# An antibody Fv against a Thermoactinomyces HPr protein

An aspartate near the end of a helix marked the centre of this site, with a second aspartate in the loop just beyond it. The target was an HPr family phosphocarrier protein from Thermoactinomyces, and the binder was an antibody Fv with a heavy chain (HC) and a light chain (LC). All structures and outcomes here were computed, and none was checked by experiment.

Target sequence: MKELRFQCKIPSRIPLEKMIQFVQKIDQFDSVILIQSQHTTINGRSLLGMCILATGLVNSQVTLLISGPDAQMVFEQMKDLLFEKAG

Starting design: VH: EVQLVESGGGVVQPGGSLRLSCVASGFTFSDHNMNWVRQAPGKGLEWVAFVSRFLGTKYYAESVRGRFTISRDDSKNTVFLQMDSLRPEDTAIYYCAKMSVPPSYSEPPESAFHWGQGTLVTVSS VL: QSALTQPASVSGSPGQSITISCTGTSSDLGKYTPVSWYRQHPGEAPKAIIFDDSKRPSGISNRFSGSKFGNTASLTISGLQAEDEADYYCAAKTFKPPWLFGGGTKVTVL

Here is the predicted structure of the unmutated complex.
């Protein structure tokens, strides 16, 4: 079981279409994907969760936690889709 | 006991259609991605189609794209393969397979990567 | 879609160790690409013997070991026995398509 942690920043605006694409693109993978802030943990497979992220966590520094057998591949495919480098 | 039972194979002419079914038991079907894999007589394994457990996202081998449709019905523990516009090259044993396990498995048994016994599809005139 | 390259056959005597290679491009079988191995006896469905490059499902003999270096995955069978005579396939979990198979290797026990 592989576990990856990556610090990143939520963009100031995330269109609904991008959130849908994110959820659809990760759907083939087996890893758990969580986006963690100081107060909230968002399930990256949940469109509702992504909507919460897009309304409540814009511009926030977050930790992307990916754990599972294909975690590294998920990271490589997803890292730049919705997230910016932290600082 | 984990089981995957394929059915619906048979002999058809080129251009014909068949619908394969795979009924699952002995595990929580809705937790698993499902695959179809085929093996032509005397040949190796070829991945054919995949359907995800969460959103039902579908992927196909290029050789079957536009002709085959995978689907699942979690209420019936069943995965399907609709095969249209069949060609002689589609002649094979078709296996239904679990090729991965959810991350919650810590020490999966060999049965967690289960393949059915297959159903034979023959496409000839 | 790309096939992974395996030798067509490998043979060994009882008690010996043999190794089967599985090579792909960096996009088909790279550092982060999980690789599984399947054994198929004649007339039977394939059976998983290695997953996640090197892990064995419980119930699979520790005579089977998997490794990966560069773009090549390897299956090693130690203490070769007559029952190991079968076809062996590697499978890589890729992104679109989700899986690619190698061409298969026939193992013969002399």

Numbering runs sequentially along each chain and follows no antibody scheme. Binder residues carry HC or LC, and unprefixed residues belong to the target.

At the start, CDR-H2 lay against the helical aspartate, D27, and its neighbour Q28. The loop aspartate, D30, met both chains, while the LC also covered D70, Q72, M73 and Q77. The starting design served as the first running best.

## Trial 1: HC F50K

HC F50, in CDR-H2, rested against Q28. Under HC F50K, the predicted affinity fell sharply, and the replacement was dropped.

The variant could not be placed reliably on the target. Lysine probably gave up a flat supporting surface while bringing a charge into a sheltered spot.

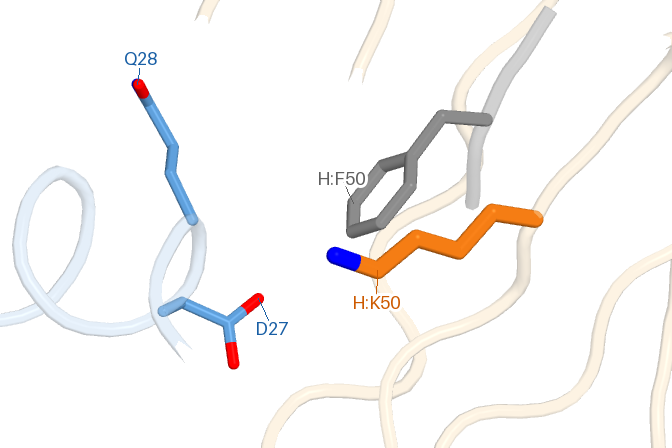
HC F50K is shown near D27 and Q28, with the old side chain gray, the new one orange and target residues blue. Throughout, dashed lines are the polar contacts of just the one model drawn; the description keeps to bonds found in a majority of the models.

## Trial 2: HC L55V, S100R and V101E

HC L55 touched V23 and D27, and its backbone hydrogen-bonded to D27. In CDR-H3, HC S100 hydrogen-bonded to D30, which HC V101 only grazed. The takeaway for this set was a large deterioration in predicted binding, so it was discarded.

No trustworthy pose emerged. A shorter side chain on the helix, a bulky arginine or a new acid near D30 could each have been responsible.

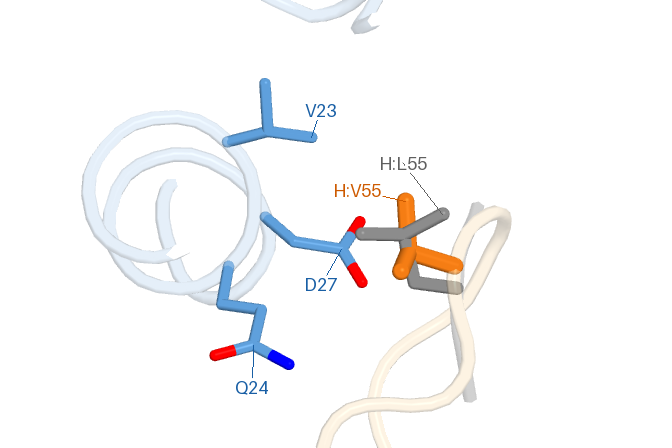
HC L55V is shown with V23, Q24 and D27.

## Trial 3: LC Y32I

LC Y32, in CDR-L1, leaned on Q72. The LC Y32I replacement greatly enhanced predicted affinity and became the running best.

Isoleucine reached both Q72 and M73, and LC K93 settled against F29, D70 and M73, although HC L55 and LC F95 shed some contacts. A compact, branched hydrocarbon suits methionine's nonpolar side chain and may have let the LC sit closer.

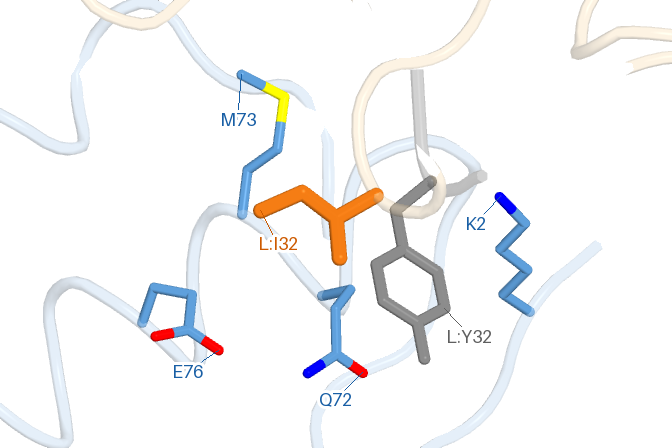
LC Y32I is shown with K2, Q72, M73 and E76.

## Trial 4: LC I32H, T33Y and P34R

LC I32 touched Q72 and M73, LC T33 touched M73, and LC P34 lay against D70 and M73. With all three replaced, binding was expected to be much poorer, and the running best stood.

The histidine added E76, the tyrosine kept M73, and the arginine formed salt bridges with D30 and D70. However, HC N33 and HC S100 lost their hydrogen bonds to D30. The arginine may have competed for that aspartate, though its effect was not isolated. New salt bridges need not mean a better interface.

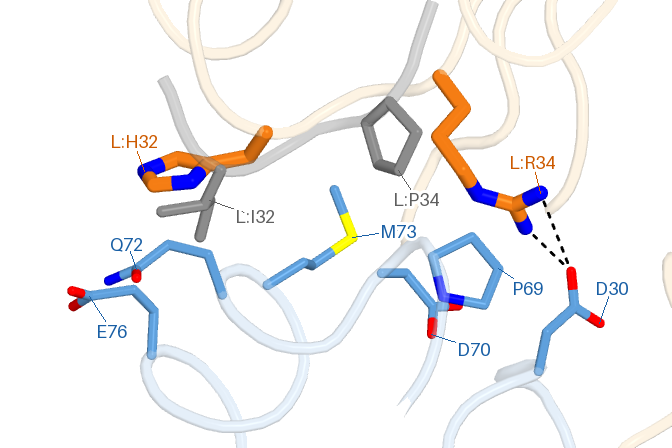
LC P34R and I32H are shown with D30, P69, D70, Q72, M73 and E76.

## Trial 5: HC L55Y

HC L55 now contacted only D27, through packing and a backbone hydrogen bond. The HC L55Y variant was predicted to be better able to bind, and it became the running best.

Tyrosine kept that bond, lay across V23, Q24 and D27, and hydrogen-bonded to the backbone of R45 and L47. Its neighbours also rearranged their hydrogen bonds. The likely advantage was a ring that covered the helix while carrying a hydroxyl to the adjacent loop.

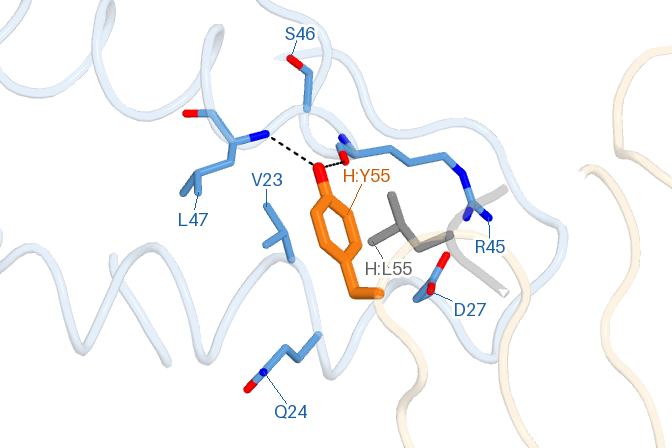
HC L55Y is shown with V23, Q24, D27, R45, S46 and L47.

## Trial 6: HC S52R

HC S52 sat against D27 and hydrogen-bonded to it. Under HC S52R, computed affinity dropped steeply, and serine was retained.

There was no dependable pose to inspect. Arginine complements aspartate in charge, but it was probably too large for this spot.

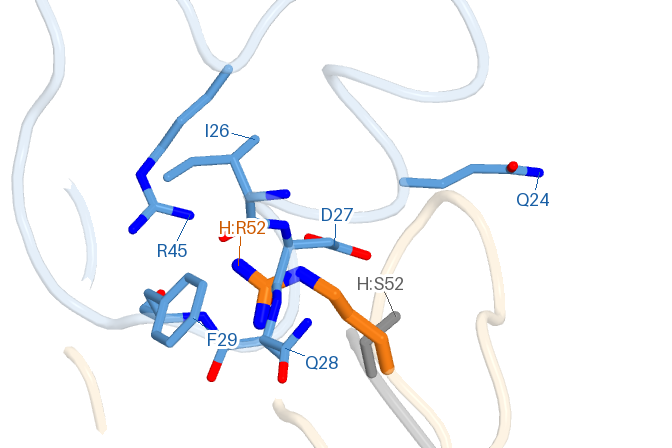
HC S52R, laid onto the earlier design's pose, is shown with Q24, I26, D27, Q28, F29 and R45.

## Trial 7: HC Y55N, HC T57S and LC F95Q

HC Y55 linked the helix to the R45 and L47 backbone, HC T57 touched Q24 and bonded to its backbone, and LC F95, in CDR-L3, contacted K25, Q28 and Q77. Predicted binding deteriorated badly with these replacements, and none was kept.

The asparagine held only D27, the serine shifted to D27, and the glutamine hydrogen-bonded to Q77. HC Y59 also lost its bond to Q28. Losing the tyrosine's reach was a plausible cause, but the three effects could not be separated.

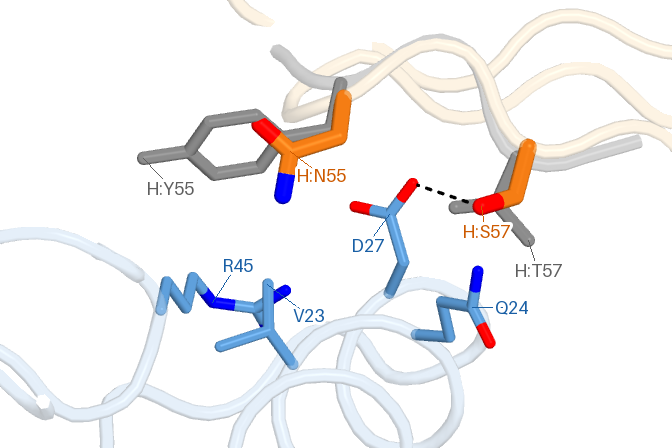
HC Y55N and T57S are shown with V23, Q24, D27 and R45, with the old binder laid onto the new pose.

## Trial 8: LC F95N

Here LC F95, lying against K25, Q28 and Q77, was changed alone. The replacement was roughly neutral for predicted affinity and was not adopted.

Asparagine hydrogen-bonded to Q77, and LC K93 gained a bond to the Q28 backbone. These polar contacts apparently offset the lost ring, which suggested that LC F95Q was not the main problem in trial 7.

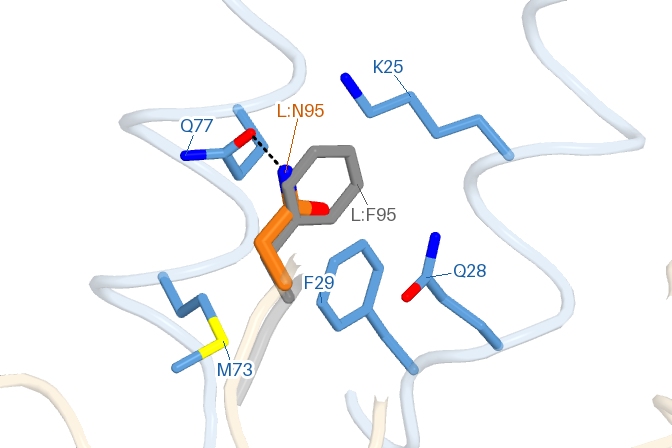
LC F95N is shown with K25, Q28, F29, M73 and Q77.

## Trial 9: HC F54H, LC K93S and LC F95Y

The HC F54 backbone bonded to D27, LC K93 formed salt bridges with D30 and D70, and LC F95 touched K25, Q28 and Q77. Once all three were replaced, binding was predicted to be far poorer, so the running best remained.

The model found no convincing placement. Removing the positive charge between two aspartates was the chief suspect, although it was never tested alone.

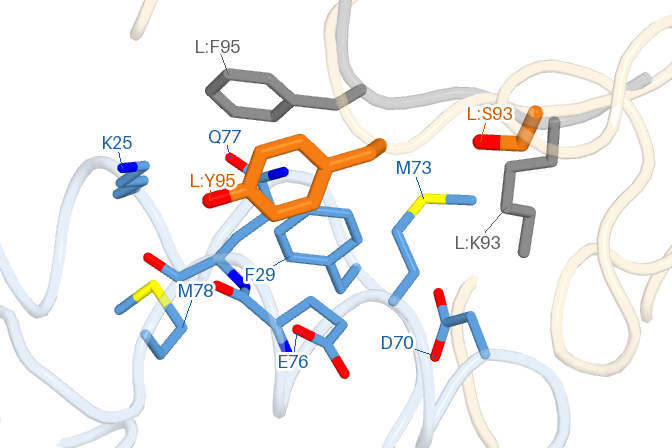
LC F95Y and K93S, laid onto the earlier design's pose, are shown with K25, F29, D70, M73, E76, Q77 and M78.

## Trial 10: HC S52D

HC S52 was still hydrogen-bonded to D27. The HC S52D variant was predicted to be much less able to bind and was set aside.

Its pose was uncertain, but a carboxylate beside D27 would be expected to repel it. With both arginine and aspartate disfavored, the position seemed to need something small and uncharged.

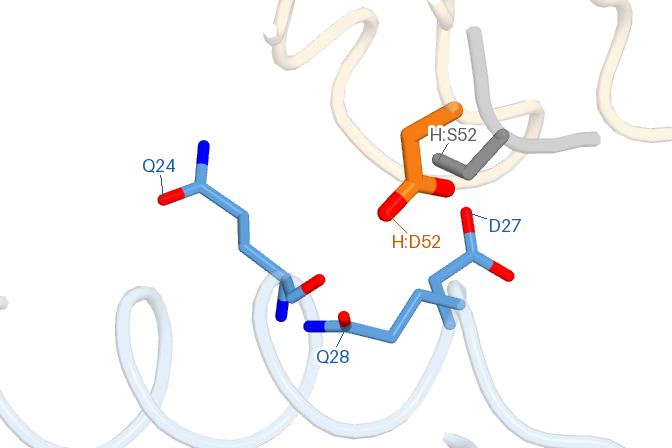
HC S52D, laid onto the earlier design's pose, is shown with Q24, D27 and Q28.

## Trial 11: HC Y55K

HC Y55 covered V23, Q24 and D27 and bonded to the backbone of R45 and L47. Under HC Y55K, modelled affinity moved far downward, and tyrosine stayed.

Lysine made no persistent contact with the target, and HC R53 and HC F54 lost hydrogen bonds. A flexible, charged chain evidently could not replace the ring and hydroxyl, even with D27 nearby.

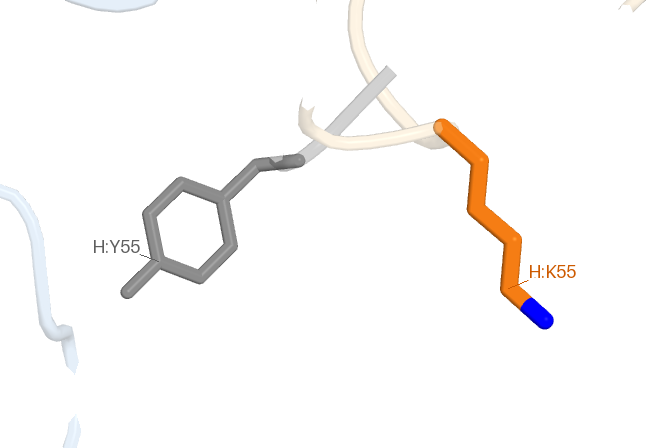
HC Y55K is shown with the old binder laid onto the new pose.

## Trial 12: HC G56L, HC P103Y and LC T33S

HC G56 only brushed D27, HC P103 in CDR-H3 rested on D30, and LC T33 had marginal contact with M73. Predicted binding improved with this combination, and all three replacements entered the running best.

The leucine and serine remained peripheral. HC Y103 spread over V32, S67, G68 and P69 and made a backbone-to-backbone hydrogen bond with D30, while HC N33 gained a bond to the D27 backbone. The tyrosine's broader footprint was a plausible contributor, but the credit belonged to the set.

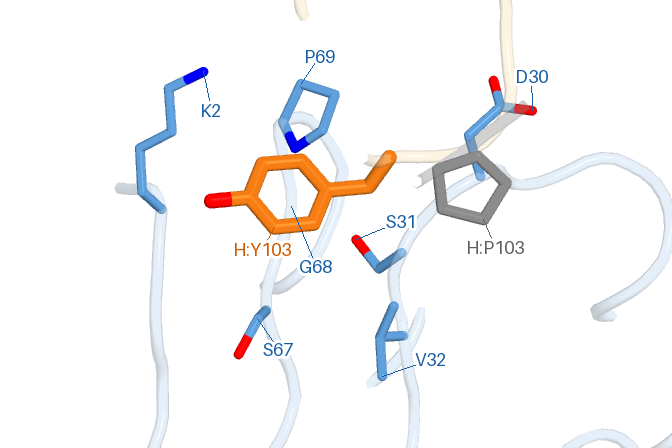
HC P103Y is shown with K2, D30, S31, V32, S67, G68 and P69.

## Trial 13: HC S52G

HC S52 had kept its packing and hydrogen bond with D27. The HC S52G replacement left predicted affinity about the same and was not carried forward.

Glycine hardly touched D27, but HC R53, L56 and T57 gained hydrogen bonds to that residue. With neighbours able to compensate, small size seemed to matter more than the hydroxyl.

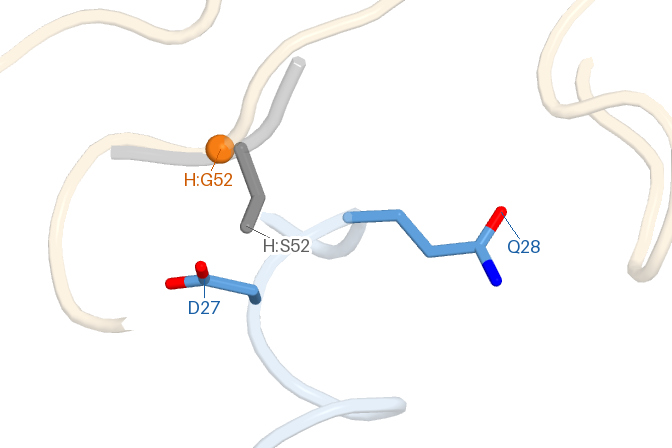
HC S52G is shown with D27 and Q28.

## Trial 14: LC D52L

LC D52, in CDR-L2, lay against P69. With LC D52L, binding was expected to be poorer, and aspartate was kept.

Leucine still touched P69, but HC Y103 lost G68 and P69, and LC P34 lost P69. The aspartate may have helped position these neighbours, though the contacts did not show how.

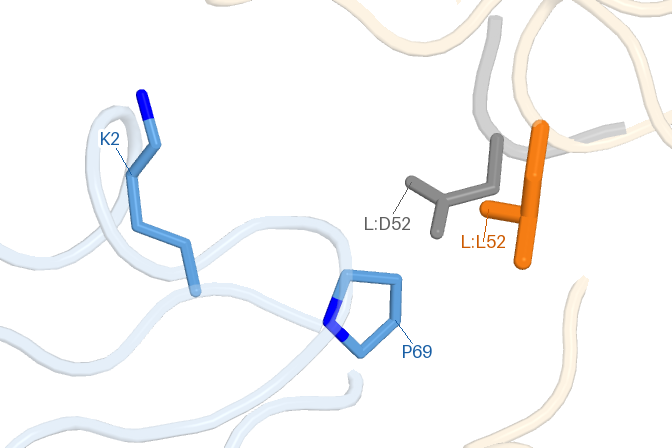
LC D52L is shown with K2 and P69.

## Trial 15: HC Y55L

This trial restored the original leucine where HC Y55 spanned the helix and the neighbouring loop. The variant was predicted to be far less able to bind, and the running best was unchanged.

Leucine still covered V23, Q24 and D27 but could not hydrogen-bond to R45 and L47. HC N33 and HC T57 also lost bonds to the target backbone. Covering the helix was apparently insufficient without the tyrosine's polar reach.

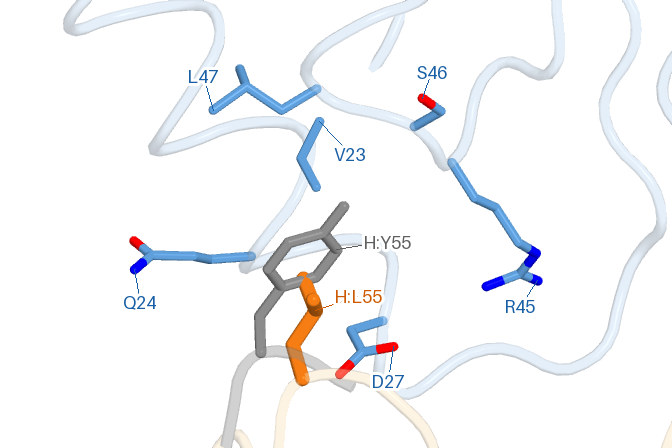
HC Y55L is shown with V23, Q24, D27, R45, S46 and L47.

## Trial 16: HC R53K, HC F54N and LC I32N

HC R53 formed a salt bridge with D30 and bonded to the F29 backbone, despite lying near the like-charged R45. The HC F54 backbone bonded to D27, and LC I32 touched Q72 and M73. Under these replacements, predicted affinity declined, and they were dropped.

The lysine lost both favorable interactions yet stayed near R45. HC N54 added a bond to D27, but LC N32 lost M73, and HC S100 and HC Y103 lost bonds to D30. The weaker hold on D30 and M73 probably outweighed the gain.

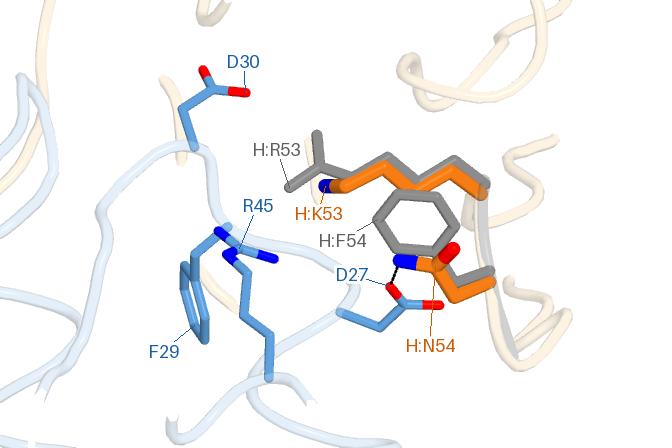
HC R53K and F54N are shown with D27, F29, D30 and R45.

## Trial 17: LC I32T, P34K and F95L

LC I32 touched Q72 and M73, and LC P34 touched P69 and D70. LC F95 now lay against F29, M73, E76 and Q77, with a backbone bond to Q28. The takeaway was a severe deterioration in predicted binding, and the set was rejected.

No reliable pose was available to explain it. As in trial 4, both LC I32 and LC P34 had been removed and a positive charge added, so the shape of CDR-L1 may have mattered.

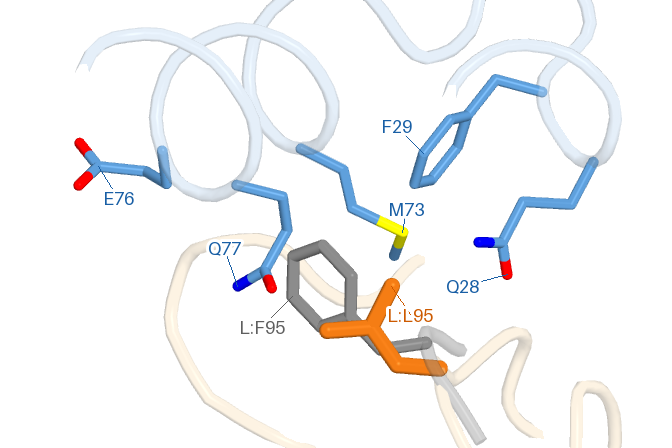
LC F95L is shown with Q28, F29, M73, E76 and Q77.

## The final design

The best design overall came from trial 12 and carried HC L55Y, G56L and P103Y with LC Y32I and T33S. It was predicted to bind far better than the start, with a confidently modelled interface.

Final design: VH: EVQLVESGGGVVQPGGSLRLSCVASGFTFSDHNMNWVRQAPGKGLEWVAFVSRFYLTKYYAESVRGRFTISRDDSKNTVFLQMDSLRPEDTAIYYCAKMSVPYSYSEPPESAFHWGQGTLVTVSS VL: QSALTQPASVSGSPGQSITISCTGTSSDLGKISPVSWYRQHPGEAPKAIIFDDSKRPSGISNRFSGSKFGNTASLTISGLQAEDEADYYCAAKTFKPPWLFGGGTKVTVL

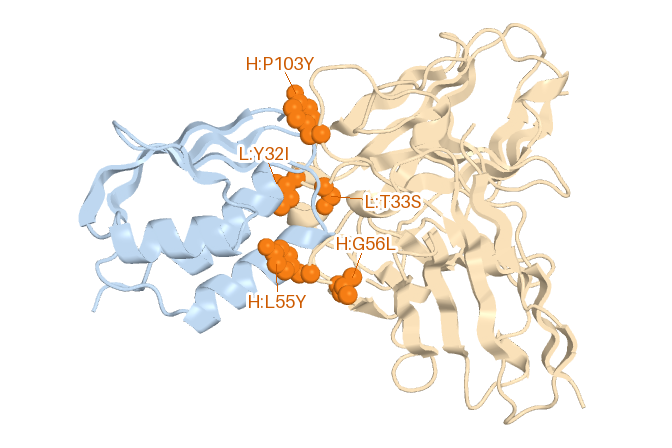
The whole final complex is shown with the target pale blue, the binder pale orange and side chains that differ from the start as orange spheres.

## What this target wants from a binder

Around D27 and Q28, the predictions favored a close-fitting CDR-H2: phenylalanine at HC 50, a small uncharged residue at HC 52, and tyrosine at HC 55 to cover the helix and reach the backbone of R45 and L47. On the other side, they favored a compact hydrophobic residue at LC 32 against Q72 and M73, and aspartate over leucine at LC 52. LC 95 tolerated either phenylalanine or asparagine.

The favored designs also held D30 with HC R53 and HC S100, bridged D30 and D70 with LC K93, kept LC P34, and laid HC Y103 across V32 and S67 to P69. These preferences were less certain because those positions changed only in combinations.

The predictions argued against adding charge simply because the site was acidic. Lysine at HC 50 or HC 55 and either charge at HC 52 were strongly disfavored, as was trading the HC 55 tyrosine for leucine. Good fit and hydrogen bonds to the target backbone appeared to count for more.